Engineer: The target is a sugar O-acetyltransferase from Cupriavidus taiwanensis: MRVLRRAFPGIAKRVSIAAPIHIDQRGNLSIGSESFLNTDCVILNGAQVSIGANVLVGPGVVFAADGHHIDPLERAADPSAKSKPITIEDNVWIGARAVICPGVTIGANSVIGAGSIVTRDVPPGVLAAGNPCVVKRSVSANQENWTGADGLKRAA

The starting minibinder is: MILRHTTEQLSPDRVRVRIELVDDDGNVESETVEVDGMSPDDDLVIVFGEDDDDDGVVVKPRRV

Folding the sequences together gives this model.
């Protein structure tokens, strides 16, 4: 019996998962090939959570696609979930215990610092961190970042 | 629901891994994989769908 493949048809080949993880719903989840989810991740997928290929997800990361109206009168009148999709593009690294808020897209090749609260889209090719998460710098592989011209060893 | 596993030693380097999908009501769907070259204390990963004709998963040491 192939329980996991039936439960998560959107998970591509060679995706690796270190259990345990929590996933709210059987649908609304896609994970591209070669991606890795570390232990204790939480996926609140009331709307689609799309994770690209070659994505590294640190332990305890929360994908919170679910939300409610911020306006208290609107929330009282319509308490139902107002979920917005989350998109993680290819080759992103999400540090441990980051929280990805509803409707966020994280651009390809970016790095999210551990413990970050990502409330807005992150452009591709950057290091972003903090609460709220903000862009810190480019992570491009240009010569300045990899040559050690400032006396630092190459980051591994 | 929660995806989790438990590991039982069958012999010095063979284990049985029970992979469970536990829903919010406590109902369990599970599958079992036997793996050579592992101990119960090894960190492991569940690897999806290496075989396109098979709905199965495999279990590997995390460092493999």

Every structure and binding effect we discuss is a computed prediction, not a measurement.

The first variant has D24H, V47W and F48G. Binder D24 has no steady contact, V47 rests against target R14, and F48 nestles among target L4, I11, V15 and I17. How would you describe the impact on binding?

Analyst: Negative, by the prediction, so the starting design remains the baseline. W47 still meets target R14, but G48 keeps only a backbone hydrogen bond to target V15. Stripping the ring from that hydrophobic patch is the likeliest cost.

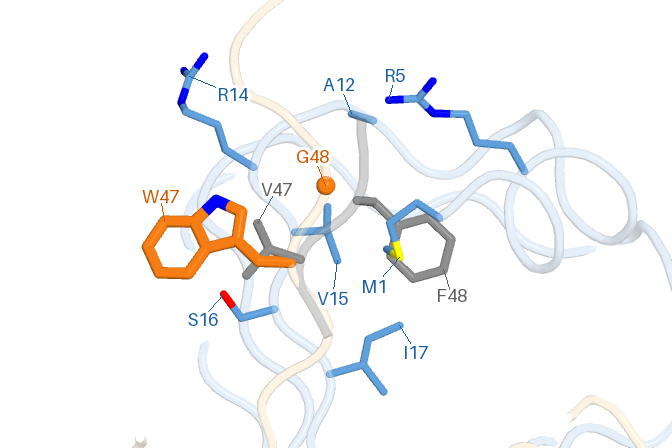
F48G and V47W near target R14, V15 and I17, with old side chains gray, new ones orange and target residues blue. Throughout, dashed lines are the polar contacts of just the one model drawn; the text goes by what most predictions agree on, which may be fewer bonds.

Engineer: Take I2M, I46V and R62M. Binder I2 grazes target P20 to H22, I46 pairs backbones with target I17, and R62 hydrogen-bonds to target N38. Say what these do to the interaction.

Analyst: They loosen it in the model. M2 gains packing, V46 keeps the pairing, and M62 lies against target F36. Losing the bond to target N38 may outweigh the added nonpolar contact.

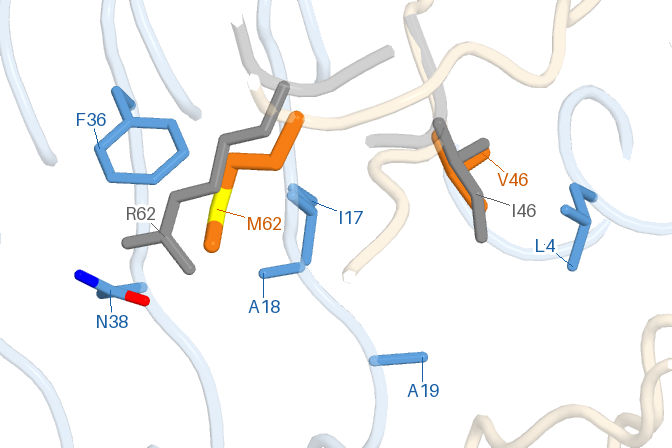
I46V and R62M with target I17, F36 and N38.

Engineer: Do R4T, S30A and D54P strengthen or weaken the complex? Binder R4 skims target A19 and P20, and S30 skims target V3. Loop residue D54 salt-bridges target R2, and its backbone bonds to target R5.

Analyst: They are predicted to strengthen it, and this becomes the baseline. P54 keeps the backbone bond, while binder D53 takes over target R2 and binder D51 bridges to target R14. Proline may stiffen the acidic loop usefully, though no edit is isolated.

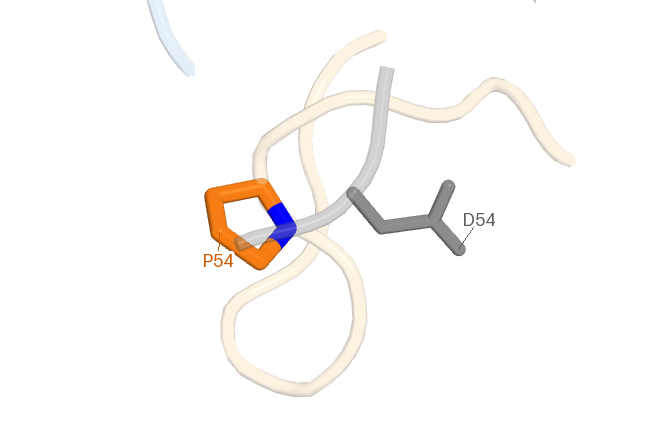
D54P, with the old binder laid onto the new pose and no target residue close enough to draw.

Engineer: Will L3F, G49K and D55N let the binder engage more strongly? Binder L3 contacts target L4 and I17 and pairs backbones with target I21. G49 and D55 touch the target only lightly.

Analyst: No, far less strongly, as modelled. F3 contacts target L4 and I21 but loses the pairing, and binder M1 shifts its backbone bond from target I23 to D24. The larger ring may displace the first strand.

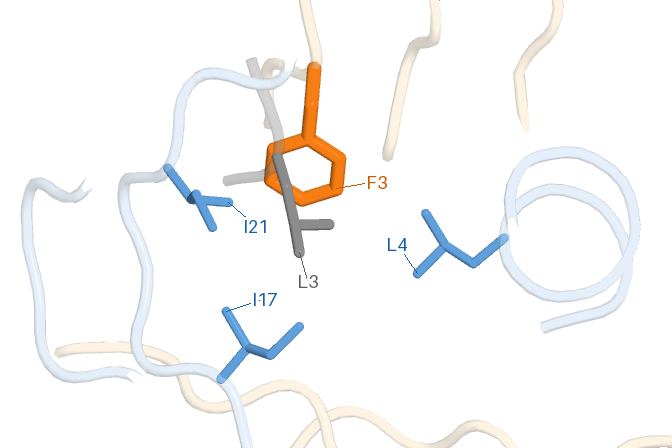
L3F with target L4, I17 and I21.

Engineer: I'd welcome your opinion on whether L21Y, E29R and D55E push affinity up or down. Binder L21 sits against target L4 and F8, E29 salt-bridges target R26, and D55 brushes target R2 and R5.

Analyst: Predicted affinity goes sharply down, and no reliable binding arrangement emerges. Plausibly R29 repels target R26, while tyrosine brings bulk and a hydroxyl to a nonpolar spot.

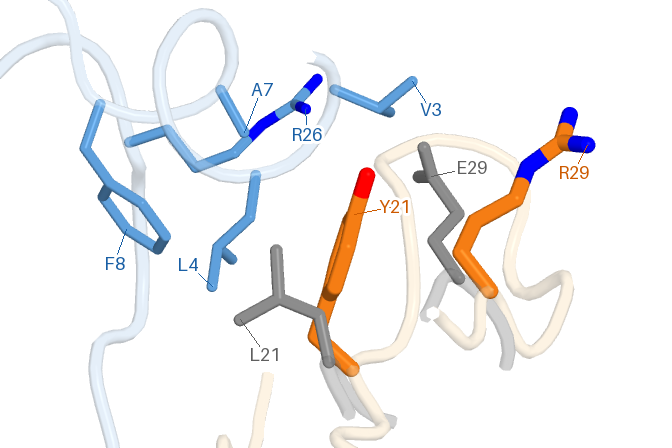
L21Y and E29R with target L4, F8 and R26.

Engineer: How would you describe the impact of E31V, L44M and V45F? Binder E31 hydrogen-bonds to the backbone of target V3 and L4, L44 grazes target A18, and V45 contacts target I17 and A18.

Analyst: Strongly negative, the prediction says. Valine cannot make those hydrogen bonds, which probably matters. F45 reaches target F36 but leaves I17, and binder D51 and D53 lose their salt bridges.

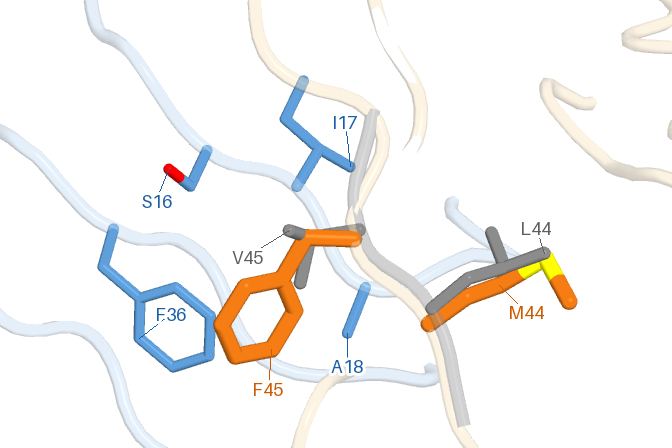
V45F and L44M with target S16, I17, A18 and F36.

Engineer: Say what I19L, A30S and E31Y do. Binder I19 contacts target L4, A30 skims target V3, and E31 holds the backbone of target V3 and L4.

Analyst: They loosen the modelled interaction greatly. L19 moves to target M1, and Y31 lies against target M1, V3 and L4 without the hydrogen bonds. Packing seems a poor substitute for the carboxylate.

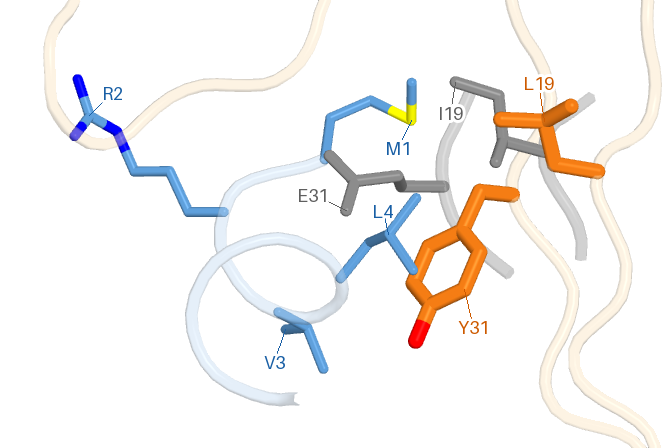
E31Y and I19L with target M1, R2, V3 and L4.

Engineer: Do L3K, I46V and G56M strengthen or weaken the complex? Binder L3 contacts target L4 and I17 and pairs with target I21, I46 pairs with target I17, and G56 brushes target R2 and R5.

Analyst: They weaken it badly in the prediction. V46 stays paired, but K3 only grazes target H22, and binder M1 lets go of target F8, I23 and Q25. A charge at this hydrophobic position probably unseats the first strand.

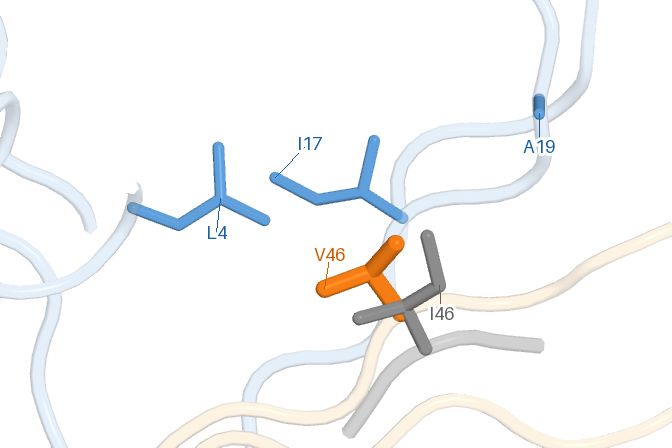
I46V with target L4, I17 and A19.

Engineer: Will I46L, V47P and F48Y let the binder engage more strongly? Binder I46 and F48 pair backbones with the target's R14 to I17 strand, V47 contacts target R14, and F48 fills the hydrophobic patch.

Analyst: No, the computed binding is much weaker, with no dependable pose. Proline tends to disrupt strands, and tyrosine may bury a hydroxyl. Either could be responsible.

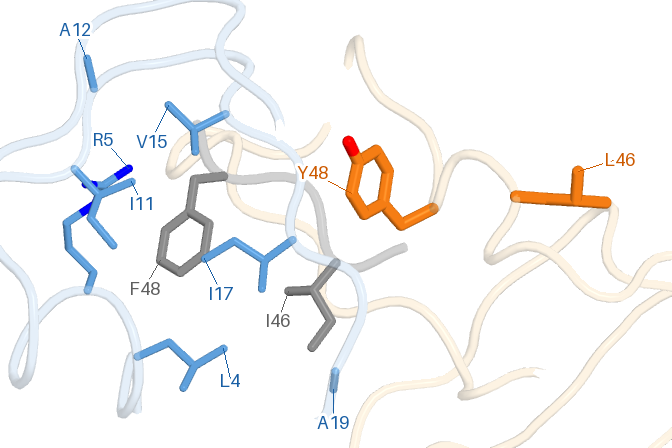
F48Y and I46L laid onto the earlier design's pose, with target L4, I11, V15 and I17.

Engineer: Do T4L, V47A and D55N push affinity up or down? Binder T4 skims target A19 and P20, V47 rests against target R14, and D55 brushes target R2 and R5.

Analyst: Far down, as computed. A47 leaves target R14, and binder L3 loses its pairing with target I21. Alanine is a weaker strand former than valine, but the contacts don't single out a cause.

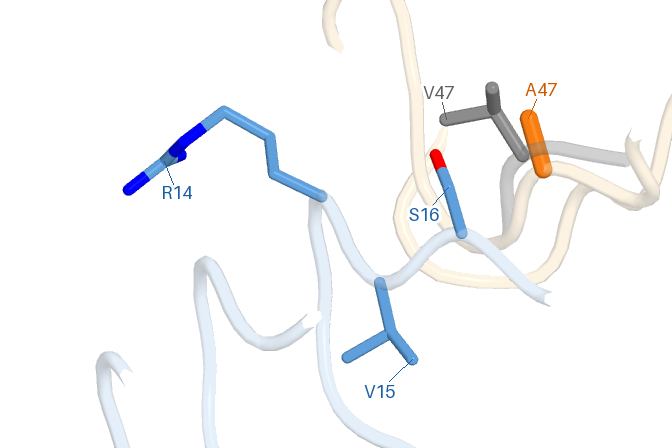
V47A with target R14, V15 and S16.

Engineer: How would you describe the impact of I19A, I46V and E50Q? Binder I19 contacts target L4, I46 pairs with target I17, and E50 grazes target R14.

Analyst: Very negative in the model, which cannot place the binder with confidence. V46 kept its pairing in earlier variants, so I suspect alanine leaves a gap beside target L4.

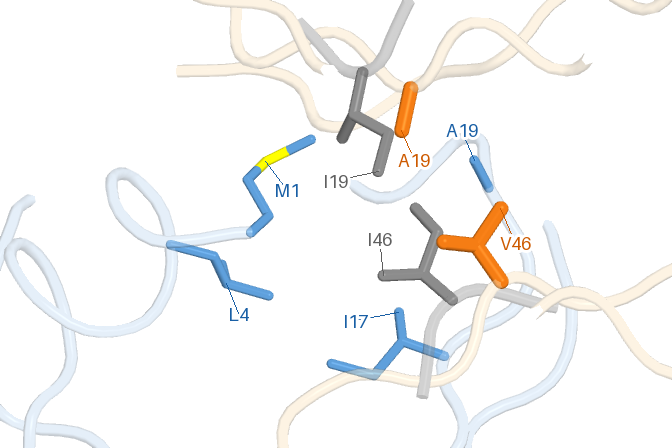
I46V and I19A with target M1, L4 and I17.

Engineer: Say what I19A, E31I and R62W do. Binder I19 contacts target L4, E31 bonds to the backbone of target V3 and L4, and R62 bonds to target N38.

Analyst: They loosen the predicted interaction severely, leaving the pose uncertain. Each alters an existing contact, so the blame cannot be divided, though I19A has now accompanied this result twice.

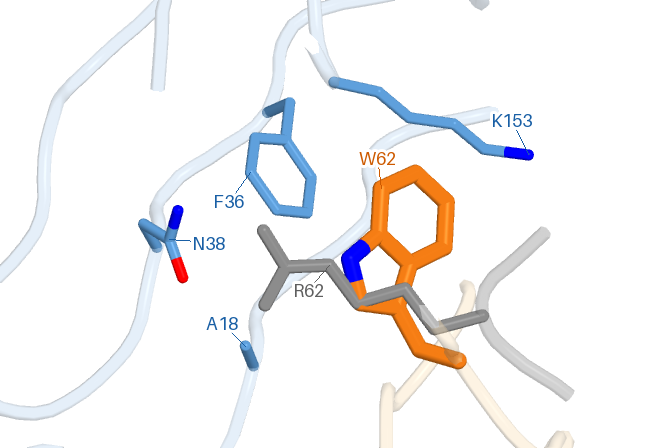
R62W with target A18, F36 and N38.

Engineer: Do E50D, P61K and R62K strengthen or weaken the complex? Binder E50 grazes target R14, P61 has no steady contact, and R62 hydrogen-bonds to target N38.

Analyst: They strengthen it in the prediction, giving a new baseline. K62 keeps the bond and also lies against target A18, while binder G49 gains a backbone bond to target R14. Lysine may fit better and the strand pairing extends, but the three edits share the credit.

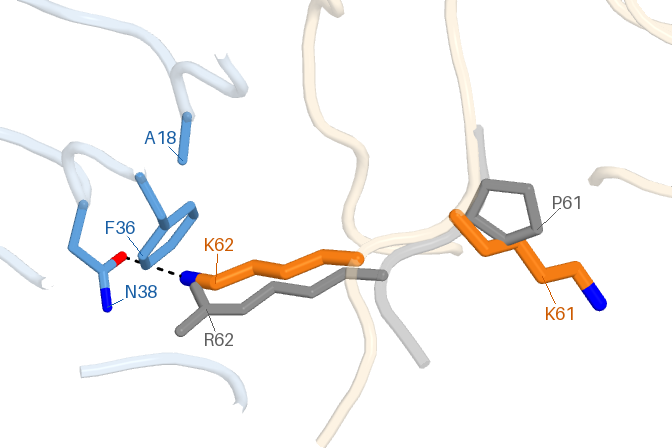
R62K and P61K with target A18, F36 and N38.

Engineer: Will D50Q, D55E and K62R let the binder engage more strongly? Binder D50 grazes target R14, D55 contacts target R2, and K62 meets target A18 and N38.

Analyst: No, less strongly, as modelled, even though E55 gains a salt bridge to target R5. R62 loses target A18, and binder M1 loses packing with target F8 and I23. Those nonpolar contacts may be worth more than an exposed charge pair.

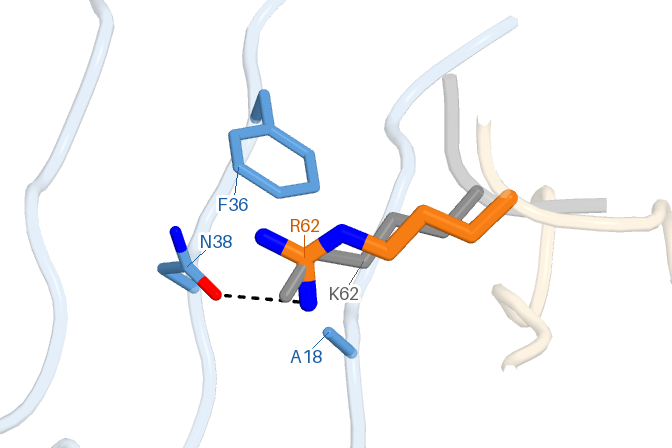
K62R with target A18, F36 and N38.

Engineer: Do L21Y, L44I and P54G push affinity up or down? Binder L21 contacts target L4 and F8, L44 grazes target A18, and the P54 backbone bonds to target R5.

Analyst: Predicted affinity drops steeply. Y21 bonds to the backbone of target I23 but leaves target L4, and binder M1 loses target F8, perhaps through crowding. G54 keeps its bond but may make the loop floppier.

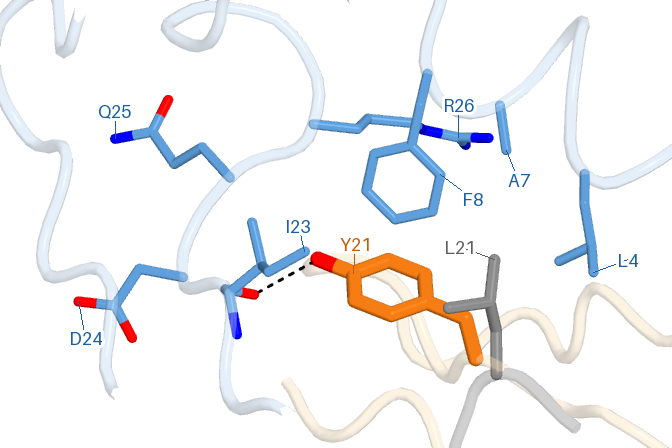
L21Y with target L4, F8 and I23.

Engineer: How would you describe the impact of I2T, I19V and E34D? Binder I2 grazes target P20 to H22, I19 contacts target L4, and E34 has no steady contact.

Analyst: Positive, by the prediction, so this is now the baseline. V19 still reaches target L4, while binder E31 gains a salt bridge and D55 a backbone bond, both to target R2. The edited residues keep the same contacts, so any benefit is probably indirect.

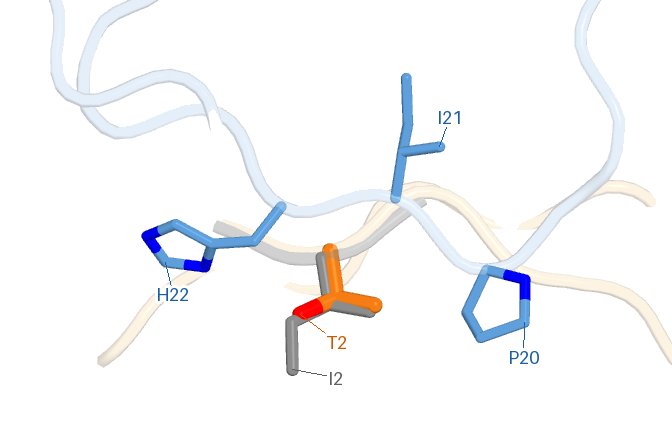
I2T with target P20, I21 and H22.

Engineer: Say what D24E, A30P and V47F do. Binder D24 skims target H22, A30 skims target V3, and V47 rests against target R14.

Analyst: They loosen the computed interaction considerably. F47 keeps target R14, but binder E24 comes near the like-charged target D24. Proline may also distort the strand carrying binder E31, which loses its bridge to target R2.

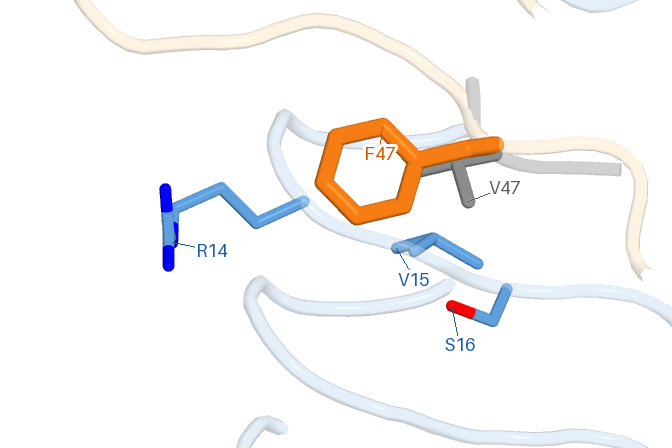
V47F with target R14, V15 and S16.

Engineer: Do L3F, H5R and L44Y strengthen or weaken the complex? Binder L3 contacts target I17 and I21, H5 grazes target A19, and L44 grazes target A18.

Analyst: They weaken it greatly in the model. F3 stays paired with target I21 this time, but trades target I17 for L4 and I23. Binder E31 loses target R2, and P54 loses target R5. Again the ring may be too large to sit as leucine does.

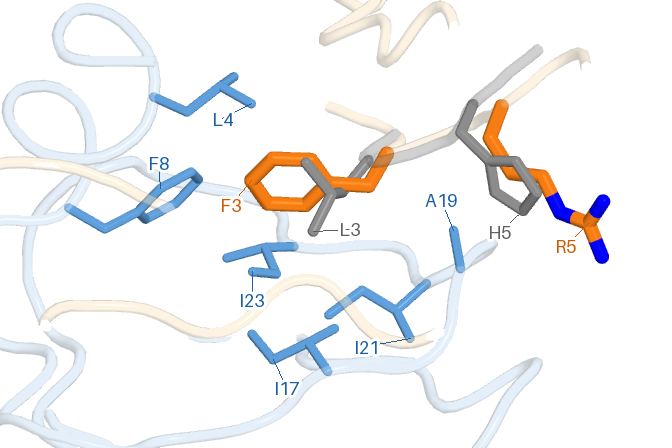
L3F and H5R with target L4, I17, A19, I21 and I23.

Engineer: Will D34E, P54E and V64I let the binder engage more strongly? Binder D34 and V64 have no steady contact, and the P54 backbone bonds to target R5.

Analyst: No, much less strongly, the prediction says. E54 makes no steady contact, binder E31 loses target R2, and binder G49 loses target R14. That fits proline shaping the loop, though it isn't tested alone.

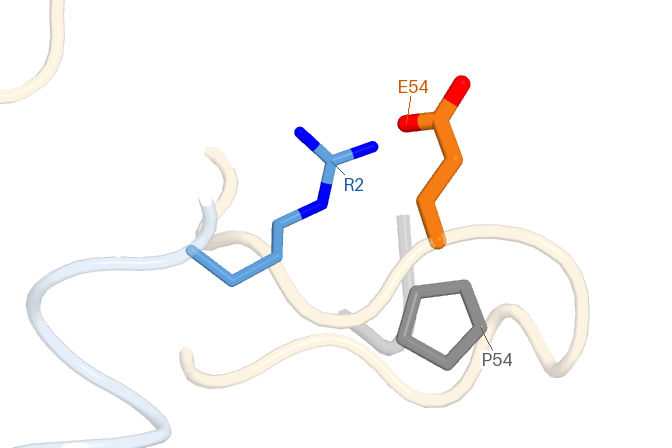
P54E near target R2, with the old binder laid onto the new pose.

Engineer: Which design is best overall, and what does this target want?

Analyst: The best carries R4T, S30A and D54P, then E50D, P61K and R62K, then I2T, I19V and E34D. It is predicted to bind far better than the start, with a confidently modelled interface. Its sequence is: MTLTHTTEQLSPDRVRVRVELVDDDGNVEAETVDVDGMSPDDDLVIVFGDDDDPDGVVVKKKRV

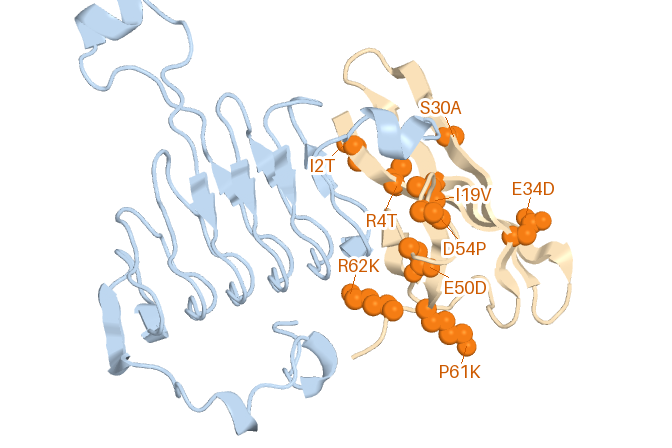
The whole final complex, target pale blue and binder pale orange, with side chains that differ from the start as orange spheres.

Analyst: The predictions favor backbone pairing along two stretches: binder M1 and L3 with target I23 and I21, and binder I46, F48 and G49 with the target's R14 to I17 strand. Over the target's hydrophobic L4, F8, I11, I17 and I21, they favor methionine at binder position 1, leucine at 3 and 21, valine at 19 and phenylalanine at 48, with valines alongside at 45 and 47.

Around that core, they favor acids facing target arginines: binder E29 to R26, D51 to R14, and D53 and E31 to R2, with E31 also holding the backbone of target V3 and L4. Proline appears to suit binder position 54, and lysine at 62 reaches target A18 and N38.

Since edits always come in groups, the warnings are inferences. The predictions discourage aromatic rings at binder positions 3 and 21, a charge at 3, shrinking 19 to alanine or 48 to glycine, replacing the acids at 29 and 31, and putting proline inside a strand.